Side-chain swaps in a minibinder against a thioesterase domain-containing protein

The target was a thioesterase domain-containing protein from Pseudomonadota, of which the sequence used may be a single domain. Its site comprised a strand with the adjoining loop, nearby helical surface bearing nonpolar side chains, and a cluster of glutamates.

Target sequence: MQHEGFAELVGFEIFPKSDGTSTGTLEVQKEHLNPNGVVHGGALFTLLDTCLGAALMQRLDTGEICATLQISMNFLKPVFTGTVECRAHVVSKGKRIGNVRGELYVGEKLVGTADGNFAIMQPSK

Starting binder, 66 residues: QPPGRWTVEEAEELIPQLVREYREARRRGDEERKQEVLDRIIQAAFFLYMRGSPQAWAALDEALAN

Predicted complex (target, then binder):
Amino acid sequence: MQHEGFAELVGFEIFPKSDGTSTGTLEVQKEHLNPNGVVHGGALFTLLDTCLGAALMQRLDTGEICATLQISMNFLKPVFTGTVECRAHVVSKGKRIGNVRGELYVGEKLVGTADGNFAIMQPSK
Amino acid sequence: QPPGRWTVEEAEELIPQLVREYREARRRGDEERKQEVLDRIIQAAFFLYMRGSPQAWAALDEALAN
Repeated sequence: MQHEGFAELVGFEIFPKSDGTSTGTLEVQKEHLNPNGVVHGGALFTLLDTCLGAALMQRLDTGEICATLQISMNFLKPVFTGTVECRAHVVSKGKRIGNVRGELYVGEKLVGTADGNFAIMQPSK
Repeated sequence: QPPGRWTVEEAEELIPQLVREYREARRRGDEERKQEVLDRIIQAAFFLYMRGSPQAWAALDEALAN
């Protein structure tokens, strides 16, 4: 069976809402682990990037798209197993830039934070 | 598996059903249900968008405005 897209390849799901928030989940699998048994920062970054973008997409006007300019992540605690949950919300949206924040949890434990800036574009105008 | 997980086919079949339910809730003034269903539509449309099927997402505002 062929998987469609990068979210399927990494193995996470994203759940945007109409209120400018989004959540995402990654069930930790062995393929996500580095040689020391810790979830790779790249897997966490991809989850965050997609989840933050999805939150901003809910605030875009018709015809707008967004793209990542910069994300700063803090890896606060190692993750070994379980389900990683991302929680994202739009902090501010201007005409050309959206600022979005996110947090990563395993259960109730905060394991990471992020702050990102996204370009907002009108590709056909 | 997390709540809301679908196949592409399931999401494609679900969206027309959810749009009908959204319109019903709006018609009867059930604001809470309307918003719950809207979130489900958004999530299914985004699921398809991320898998190379962007049409539901791109048309979402127009489809729900009427």

The binder initially met the site mainly through its second helix. All structures were predicted, and every effect on binding reported here came from a computational assessment of the interface rather than from experiment. Each variant was made from, and compared with, the best design up to that point, called the parent.

1. D39E, Q43F and F46I altered three helix 2 residues. Asp39 had hydrogen-bonded to target Ser18, Gln43 had lain against target Phe15 and Pro16 while bonding to the Pro16 backbone, and Phe46 had rested among target Ile14, Pro16, Ala54 and Met57. The predicted effect was strongly negative, and no reliable binding mode emerged. Losing the glutamine's hydrogen bond or the aromatic bulk at position 46 could each have been responsible.

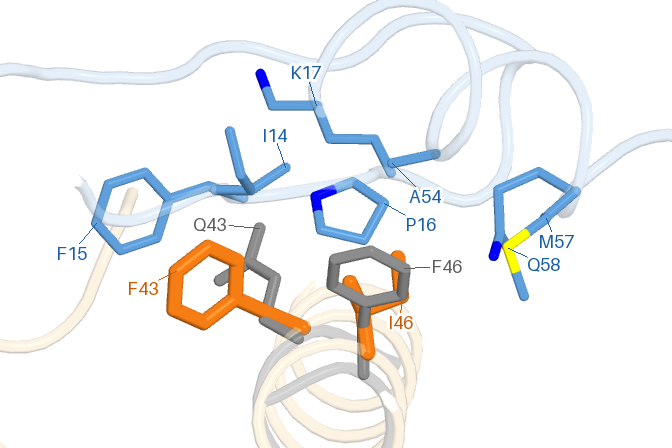
Binder swaps F46I and Q43F, overlaid on the parent's pose near target Ile14, Phe15, Pro16 and Met57, with old side chains gray, new ones orange and target residues blue. Only one of the repeated predictions is pictured each time, with dashes for its possible hydrogen bonds; the text goes by what most predictions agree on, which may be fewer bonds.

2. Q43A, R51H and W57E were combined. Gln43 had bonded to the target strand, Arg51 of helix 2 had formed salt bridges with target Glu8 and Glu13, and Trp57 of helix 3 had covered target Met57 and Gln58. The variant was far inferior by the score and could not be placed with confidence. Each swap plausibly cost something, since alanine has no side-chain amide, histidine is short and mostly uncharged, and glutamate offers little nonpolar surface.

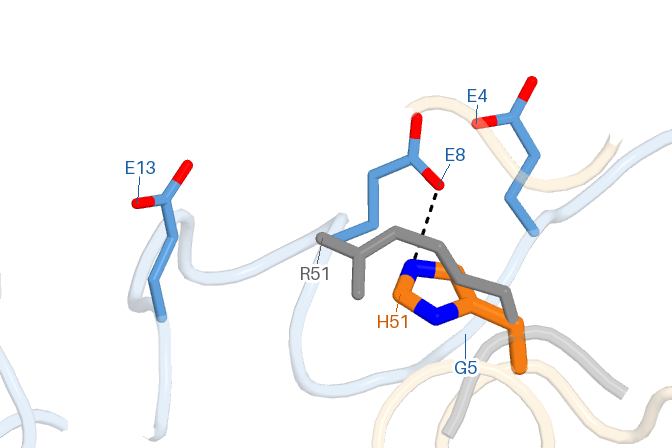
Binder swap R51H with target Glu4, Glu8 and Glu13.

3. R5N, F47L and D61E fell in the N-terminal loop, helix 2 and helix 3, respectively. Arg5 had paired with target Glu13, Phe47 had only grazed target Glu8, and Asp61 had hydrogen-bonded to target Thr62. The set was computed to be highly unfavorable, leaving the binder's position uncertain. Removing a positive charge beside an acidic surface was one possible cause, though it was not isolated.

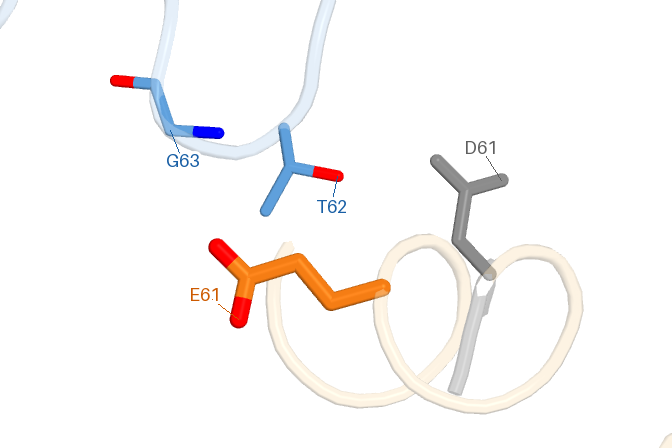
Binder swap D61E beside target Thr62 and Gly63.

4. I41A and M50L both lay in helix 2, where Ile41 had made no consistent target contact and Met50 had touched target Thr50. The predicted effect was positive, and this variant became the parent. Leu50 kept the Thr50 contact and also reached target Ala7 and Ile14, whereas Ala41 stayed out of the interface. The branched leucine probably fitted this largely nonpolar patch more closely, although a contribution from I41A could not be excluded.

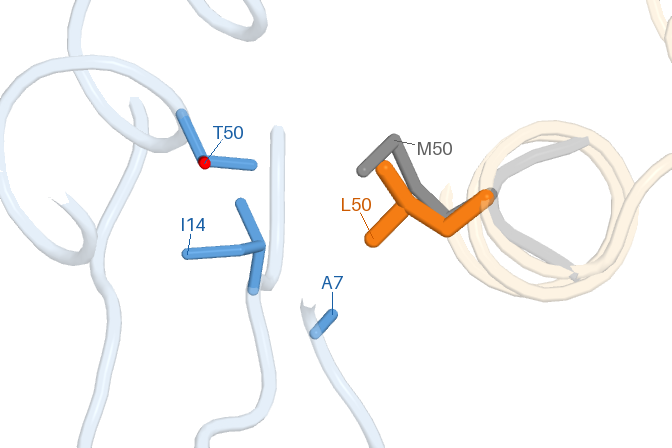
Binder swap M50L with target Ala7, Ile14 and Thr50.

5. I15L in helix 1, A44V in helix 2 and N66Q at the C-terminus replaced residues without lasting target contacts. By the score, the variant was about equal to the parent, which was retained. The new side chains did not engage the target either, consistent with the neutral result.

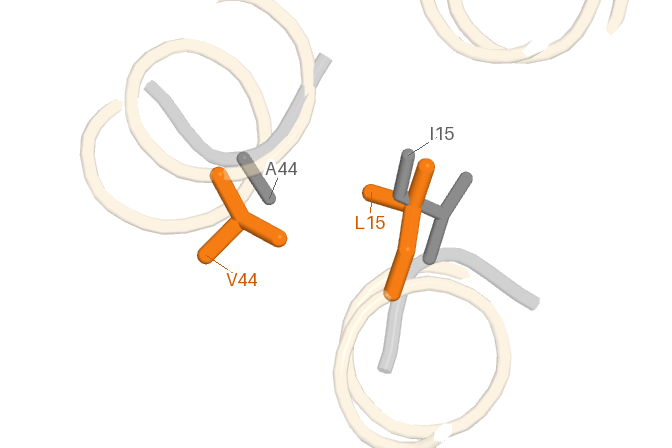
Binder swaps I15L and A44V, with no target residue near enough to draw.

6. P2R and Q43D changed two residues that had leaned on target Phe15: Pro2 in the N-terminal loop, and Gln43, which had also bonded to the target Pro16 backbone. The pair was computed to be very unfavorable, and the model gave no dependable complex. Aspartate is shorter than glutamine and its charged side chain cannot donate a hydrogen bond, so it may have failed to hold the strand. The part played by P2R remained unknown.

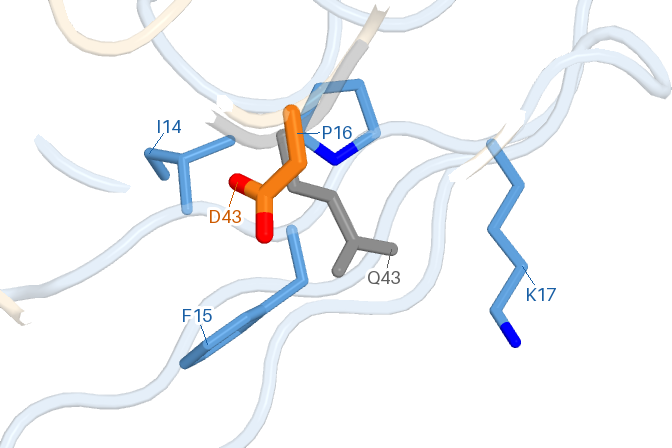
Binder swap Q43D along target Ile14, Phe15, Pro16 and Lys17.

7. F47K and Y49W replaced two aromatic residues of helix 2. In the parent, Phe47 had brushed target Glu13 and Tyr49 had lain against target Met57. This variant was inferior by the score. Lys47 nevertheless formed a salt bridge with Glu13, Trp49 still met Met57, and binder Arg51 gained a bridge to target Glu4. These contacts did not explain the decline, which showed that extra charge pairs need not improve a design.

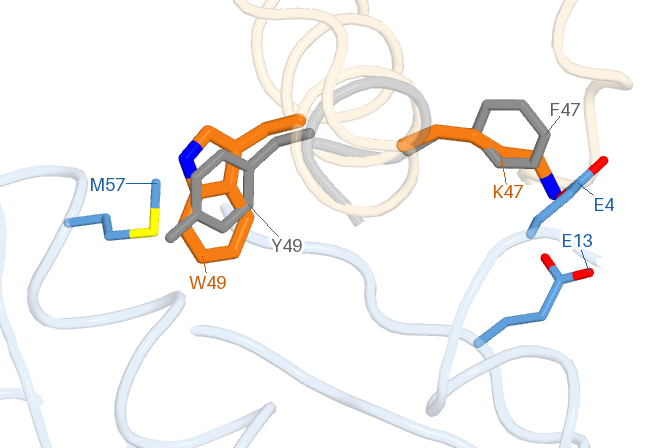
Binder swaps F47K and Y49W with target Glu4, Glu13 and Met57.

8. I42L, S53R and A59G were introduced together. Ile42 of helix 2 had contacted target Pro16, Ser18 and Gln58, while Ser53 in the following loop and Ala59 in helix 3 had no regular target partner. The combination was computed to be favorable, and all three swaps were carried forward. Arg53 formed a salt bridge with target Glu4, Leu42 lay against target Lys17 and Ser18, and Gly59 remained unengaged. Elsewhere, binder Phe47 settled against target Glu13 and binder Trp57 against target Pro16, while binder Phe46 lost a contact with target Thr50. The arginine's reach into the acidic cluster was a plausible source of the gain, but the altered packing may also have mattered.

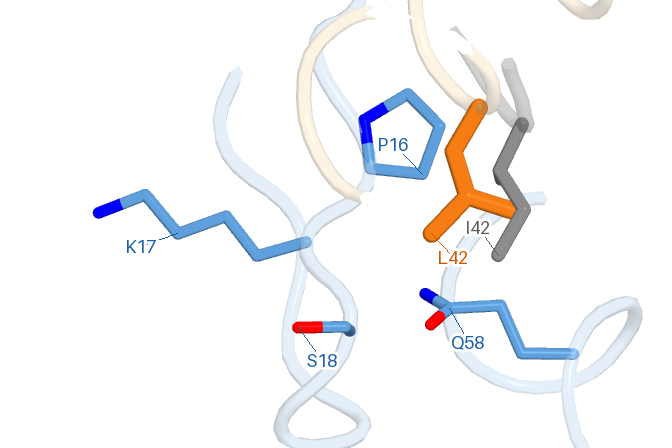
Binder swap I42L with target Pro16, Lys17, Ser18 and Gln58.

9. D39Y and Q43F put aromatic rings at two polar positions of helix 2. Asp39 had touched target Lys17 and bonded to both the backbone and side chain of target Ser18, and Gln43 had bonded to target Pro16. A large negative effect was predicted, with no trustworthy placement of the binder. The rings probably could not reproduce those hydrogen bonds and may have crowded the strand.

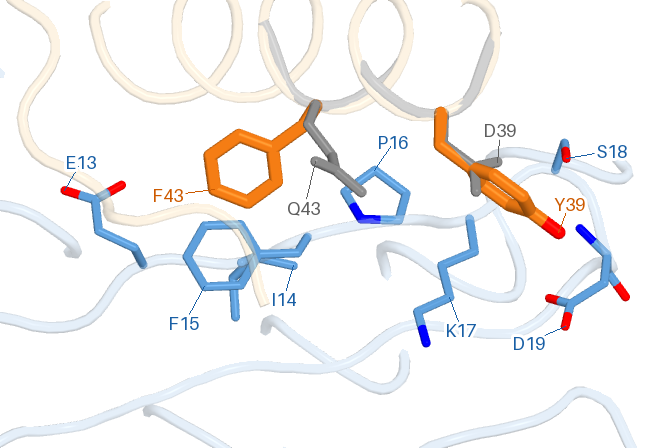
Binder swaps D39Y and Q43F, overlaid on the parent's pose along target Glu13 through Asp19.

10. R28A in helix 1 and E32A in helix 2 removed charged side chains that had formed no stable contact with the target. The predicted effect was essentially neutral, and the swaps were not kept. Neither alanine joined the interface, and the two charges together appeared dispensable for modelled binding.

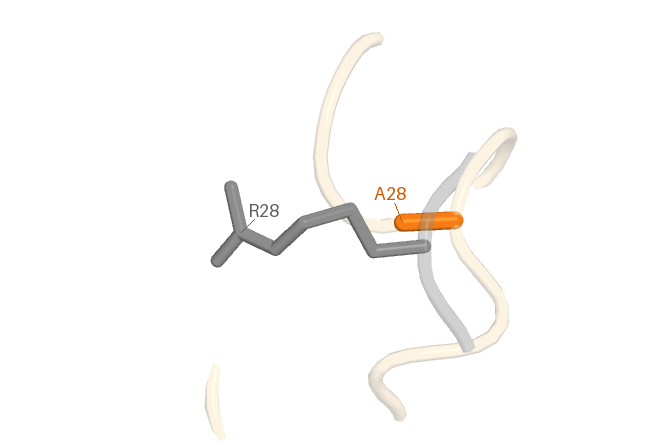
Binder swap R28A, with no target residue close enough to show.

11. E9R in helix 1, D61P in helix 3 and the terminal N66Q involved residues that lacked persistent target contacts in this parent, where Asp61 no longer held its initial bond to target Thr62. The variant was comparable by the score, so the parent stood. No steady contacts appeared. Proline often disturbs a helix, but it seemed tolerated this close to the end of the chain.

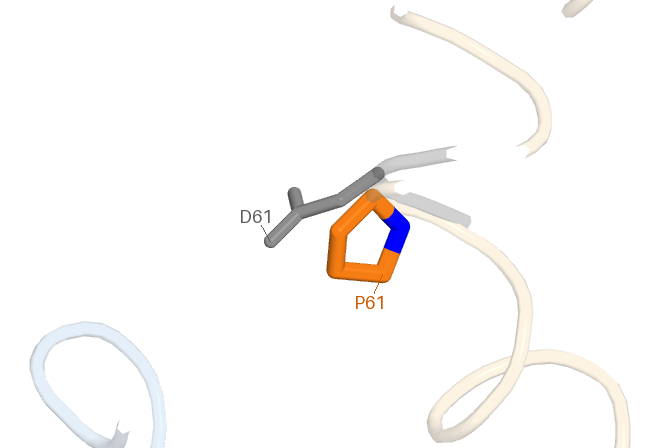
Binder swap D61P, with no target residue within drawing range.

12. D39T, Y49F and R51K lay along helix 2. Asp39 had bonded to target Ser18, Tyr49 had touched target Met57, and Arg51 had bridged target Glu8 and Glu13 while resting on Glu4. Together they were computed to be strongly unfavorable, and the binding geometry became unreliable. Threonine lacks the carboxylate that met Ser18, and lysine may span two glutamates less readily than arginine, so either could have contributed, as could the loss of the tyrosine hydroxyl.

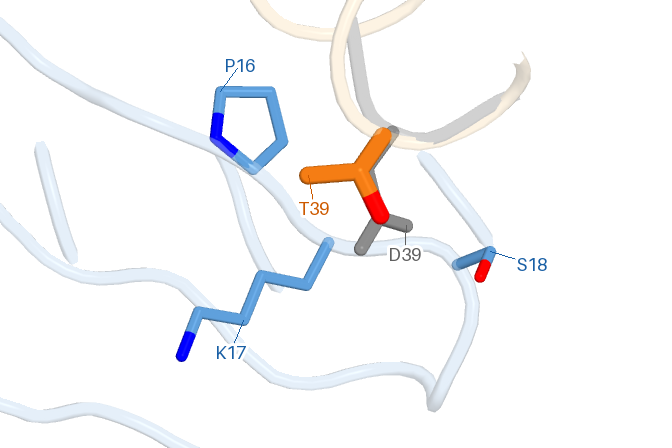
Binder swap D39T, superposed on the parent's pose near target Pro16, Lys17 and Ser18.

13. D39T was next combined with L42I and L50A. Asp39 and Leu42 had both met target Lys17 and Ser18, and Leu50 had sat against target Ala7 and Ile14. The result was far inferior by the score, without a well-defined complex. Because isoleucine had occupied position 42 in earlier parents, the likelier causes were the lost carboxylate and an alanine too small to cover the nonpolar patch.

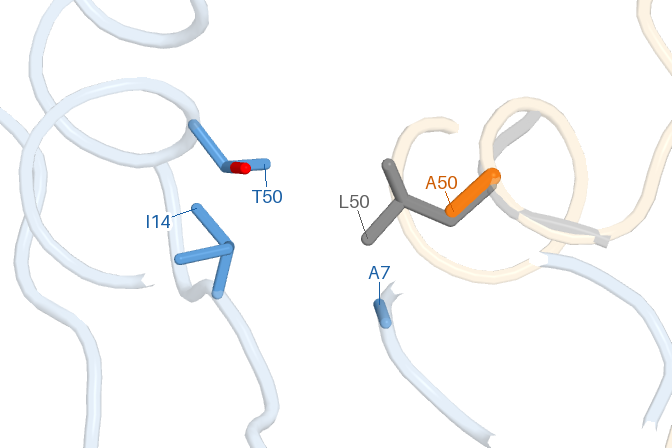
Binder swap L50A, overlaid on the parent's pose with target Ala7, Ile14 and Thr50.

14. D61P and N66Q were tested without E9R, again replacing residues near the C-terminus that had no sustained target contact. Little change was predicted, and the parent was kept. Pro61 and Gln66 likewise found no partner, agreeing with variant 11 that this end of the binder tolerated both swaps.

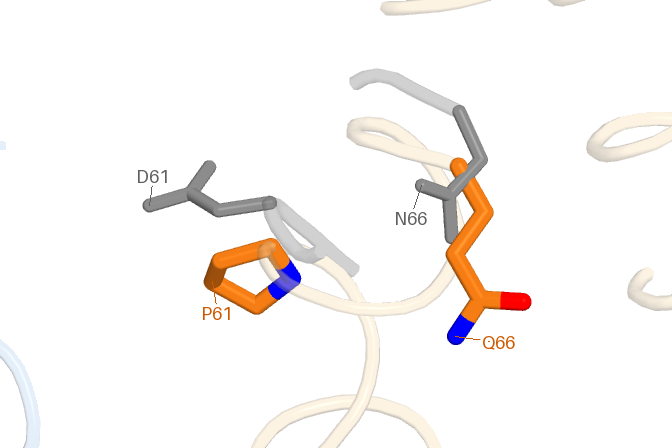
Binder swaps D61P and N66Q, with no target residue near enough to include.

15. I15L, D39E and D61P affected one residue in each helix. Of the old residues, only Asp39 had engaged the target, at Lys17 and Ser18. The variant was superior by the score and became the parent with all three swaps. Glu39 preserved the Lys17 contact and the hydrogen bonds to Ser18, while Leu15 and Pro61 stayed off the interface. Binder Gln35 lost its bond to Ser18, and binder Leu42 drew back from Lys17 and Ser18. Since I15L and D61P had appeared in neutral variants, D39E was the likeliest contributor, perhaps because a longer side chain presented the carboxylate at a better angle, though the contacts alone did not explain the gain. Its presence in variant 1 suggested that the other two swaps had caused that decline.

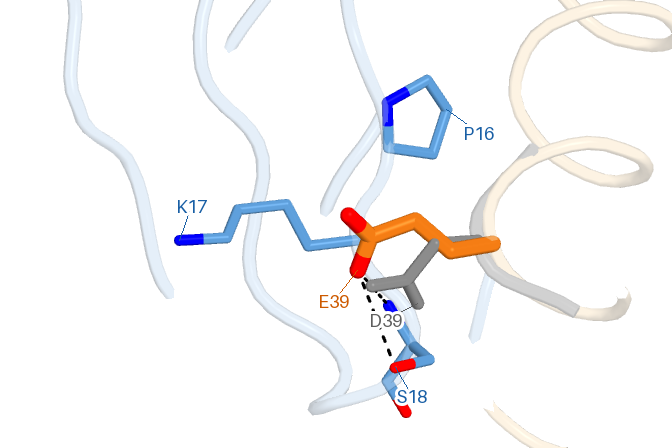
Binder swap D39E with target Pro16, Lys17 and Ser18.

16. L42V, Y49T and R51E were all in helix 2. Leu42 had made only glancing contact with target Pro16, Lys17, Ser18 and Gln58, Tyr49 had covered target Met57, and Arg51 had paired with target Glu8 and Glu13. The predicted effect was severely negative, and no credible arrangement of the two chains was obtained. Repulsion between Glu51 and the target's glutamates was a likely factor, possibly compounded by the smaller side chains at positions 42 and 49.

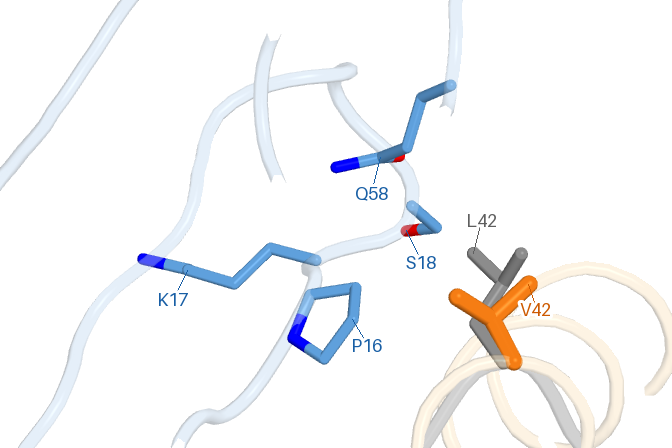
Binder swap L42V, superposed on the parent's pose beside target Pro16, Lys17, Ser18 and Gln58.

17. Q43A, R51H and R53S replaced the glutamine bonded to target Pro16 and the two arginines that between them had paired with target Glu4, Glu8 and Glu13. This set was computed to be highly unfavorable, and the binder's placement was again doubtful. It shared Q43A and R51H with variant 2 but kept Trp57, suggesting that nonpolar packing could not make up for the loss of these polar interactions.

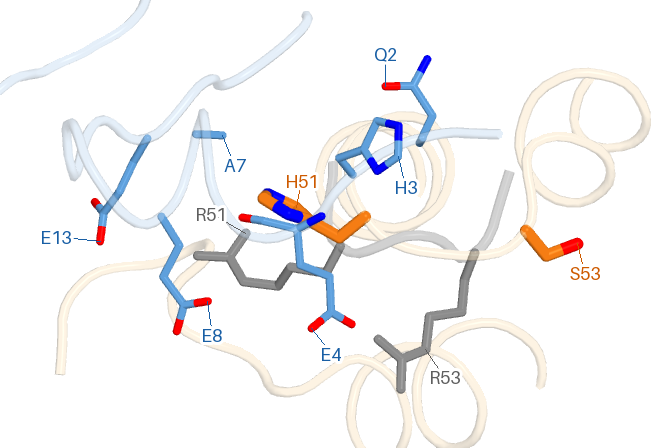
Binder swaps R51H and R53S with target residues including Glu4, Glu8 and Glu13.

18. E39D and G59A restored starting residues and were accompanied by A44V. Glu39 had touched target Lys17 and bonded to target Ser18, whereas Ala44 and Gly59 had no enduring target contact. The variant proved inferior by the score. Asp39 kept the Ser18 bonds but not the Lys17 contact, and binder Gln35 and Leu42 regained the contacts lost in variant 15. Meanwhile, salt bridges from binder Arg5 to target Glu27 and from binder Arg51 to target Glu8 disappeared. The shorter aspartate may have drawn this end of the helix toward Ser18 at the expense of distant charge pairs, although the other swaps could also have contributed.

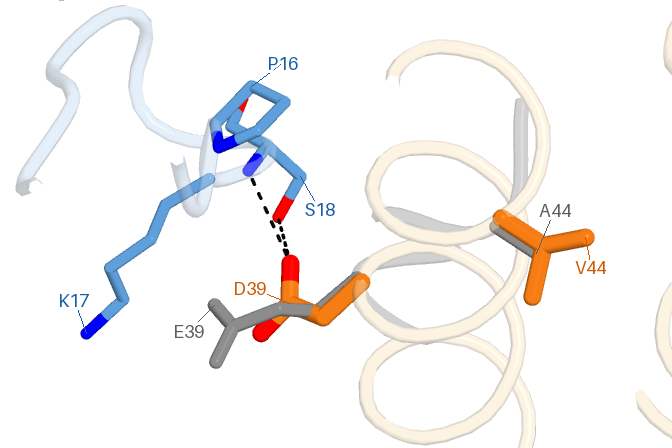
Binder swaps E39D and A44V, shown with target Pro16, Lys17 and Ser18.

The best design overall was variant 15, which carried I15L, D39E, I41A, I42L, M50L, S53R, A59G and D61P. It was far superior to the starting binder by the score, and its interface was predicted with confidence.

Final binder: QPPGRWTVEEAEELLPQLVREYREARRRGDEERKQEVLERALQAAFFLYLRGRPQAWAGLPEALAN

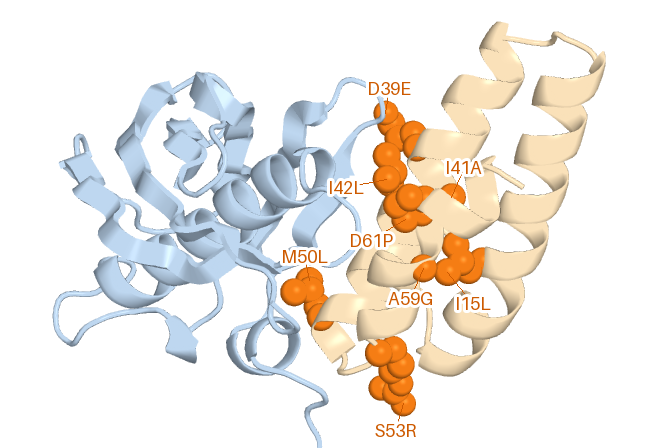
The whole final complex, with the target pale blue, the binder pale orange and side chains that differ from the start as orange spheres.

The predictions favored a helix that combined three kinds of interaction. Along the target's strand and loop, they favored a carboxylate at binder position 39, apparently glutamate over aspartate, to bond with target Ser18, and a glutamine at 43 to bond with the target Pro16 backbone. Over the nonpolar surface, the preferred design placed Leu50 against target Ala7 and Ile14 and kept aromatic Phe46, Tyr49 and Trp57 around target Met57. At the acidic surface, it used Arg51 for target Glu8 and Glu13, Arg53 for target Glu4, and Arg5 for target Glu27.

Because swaps always came in groups, these individual preferences remained inferences. The predictions argued against replacing Gln43 or Arg51, removing the carboxylate at 39, shrinking the side chains at 46, 50 or 57, and assuming that any added salt bridge would help. They favored hydrogen bonds of suitable reach on one side, arginines on the other, and well-fitted nonpolar side chains between them.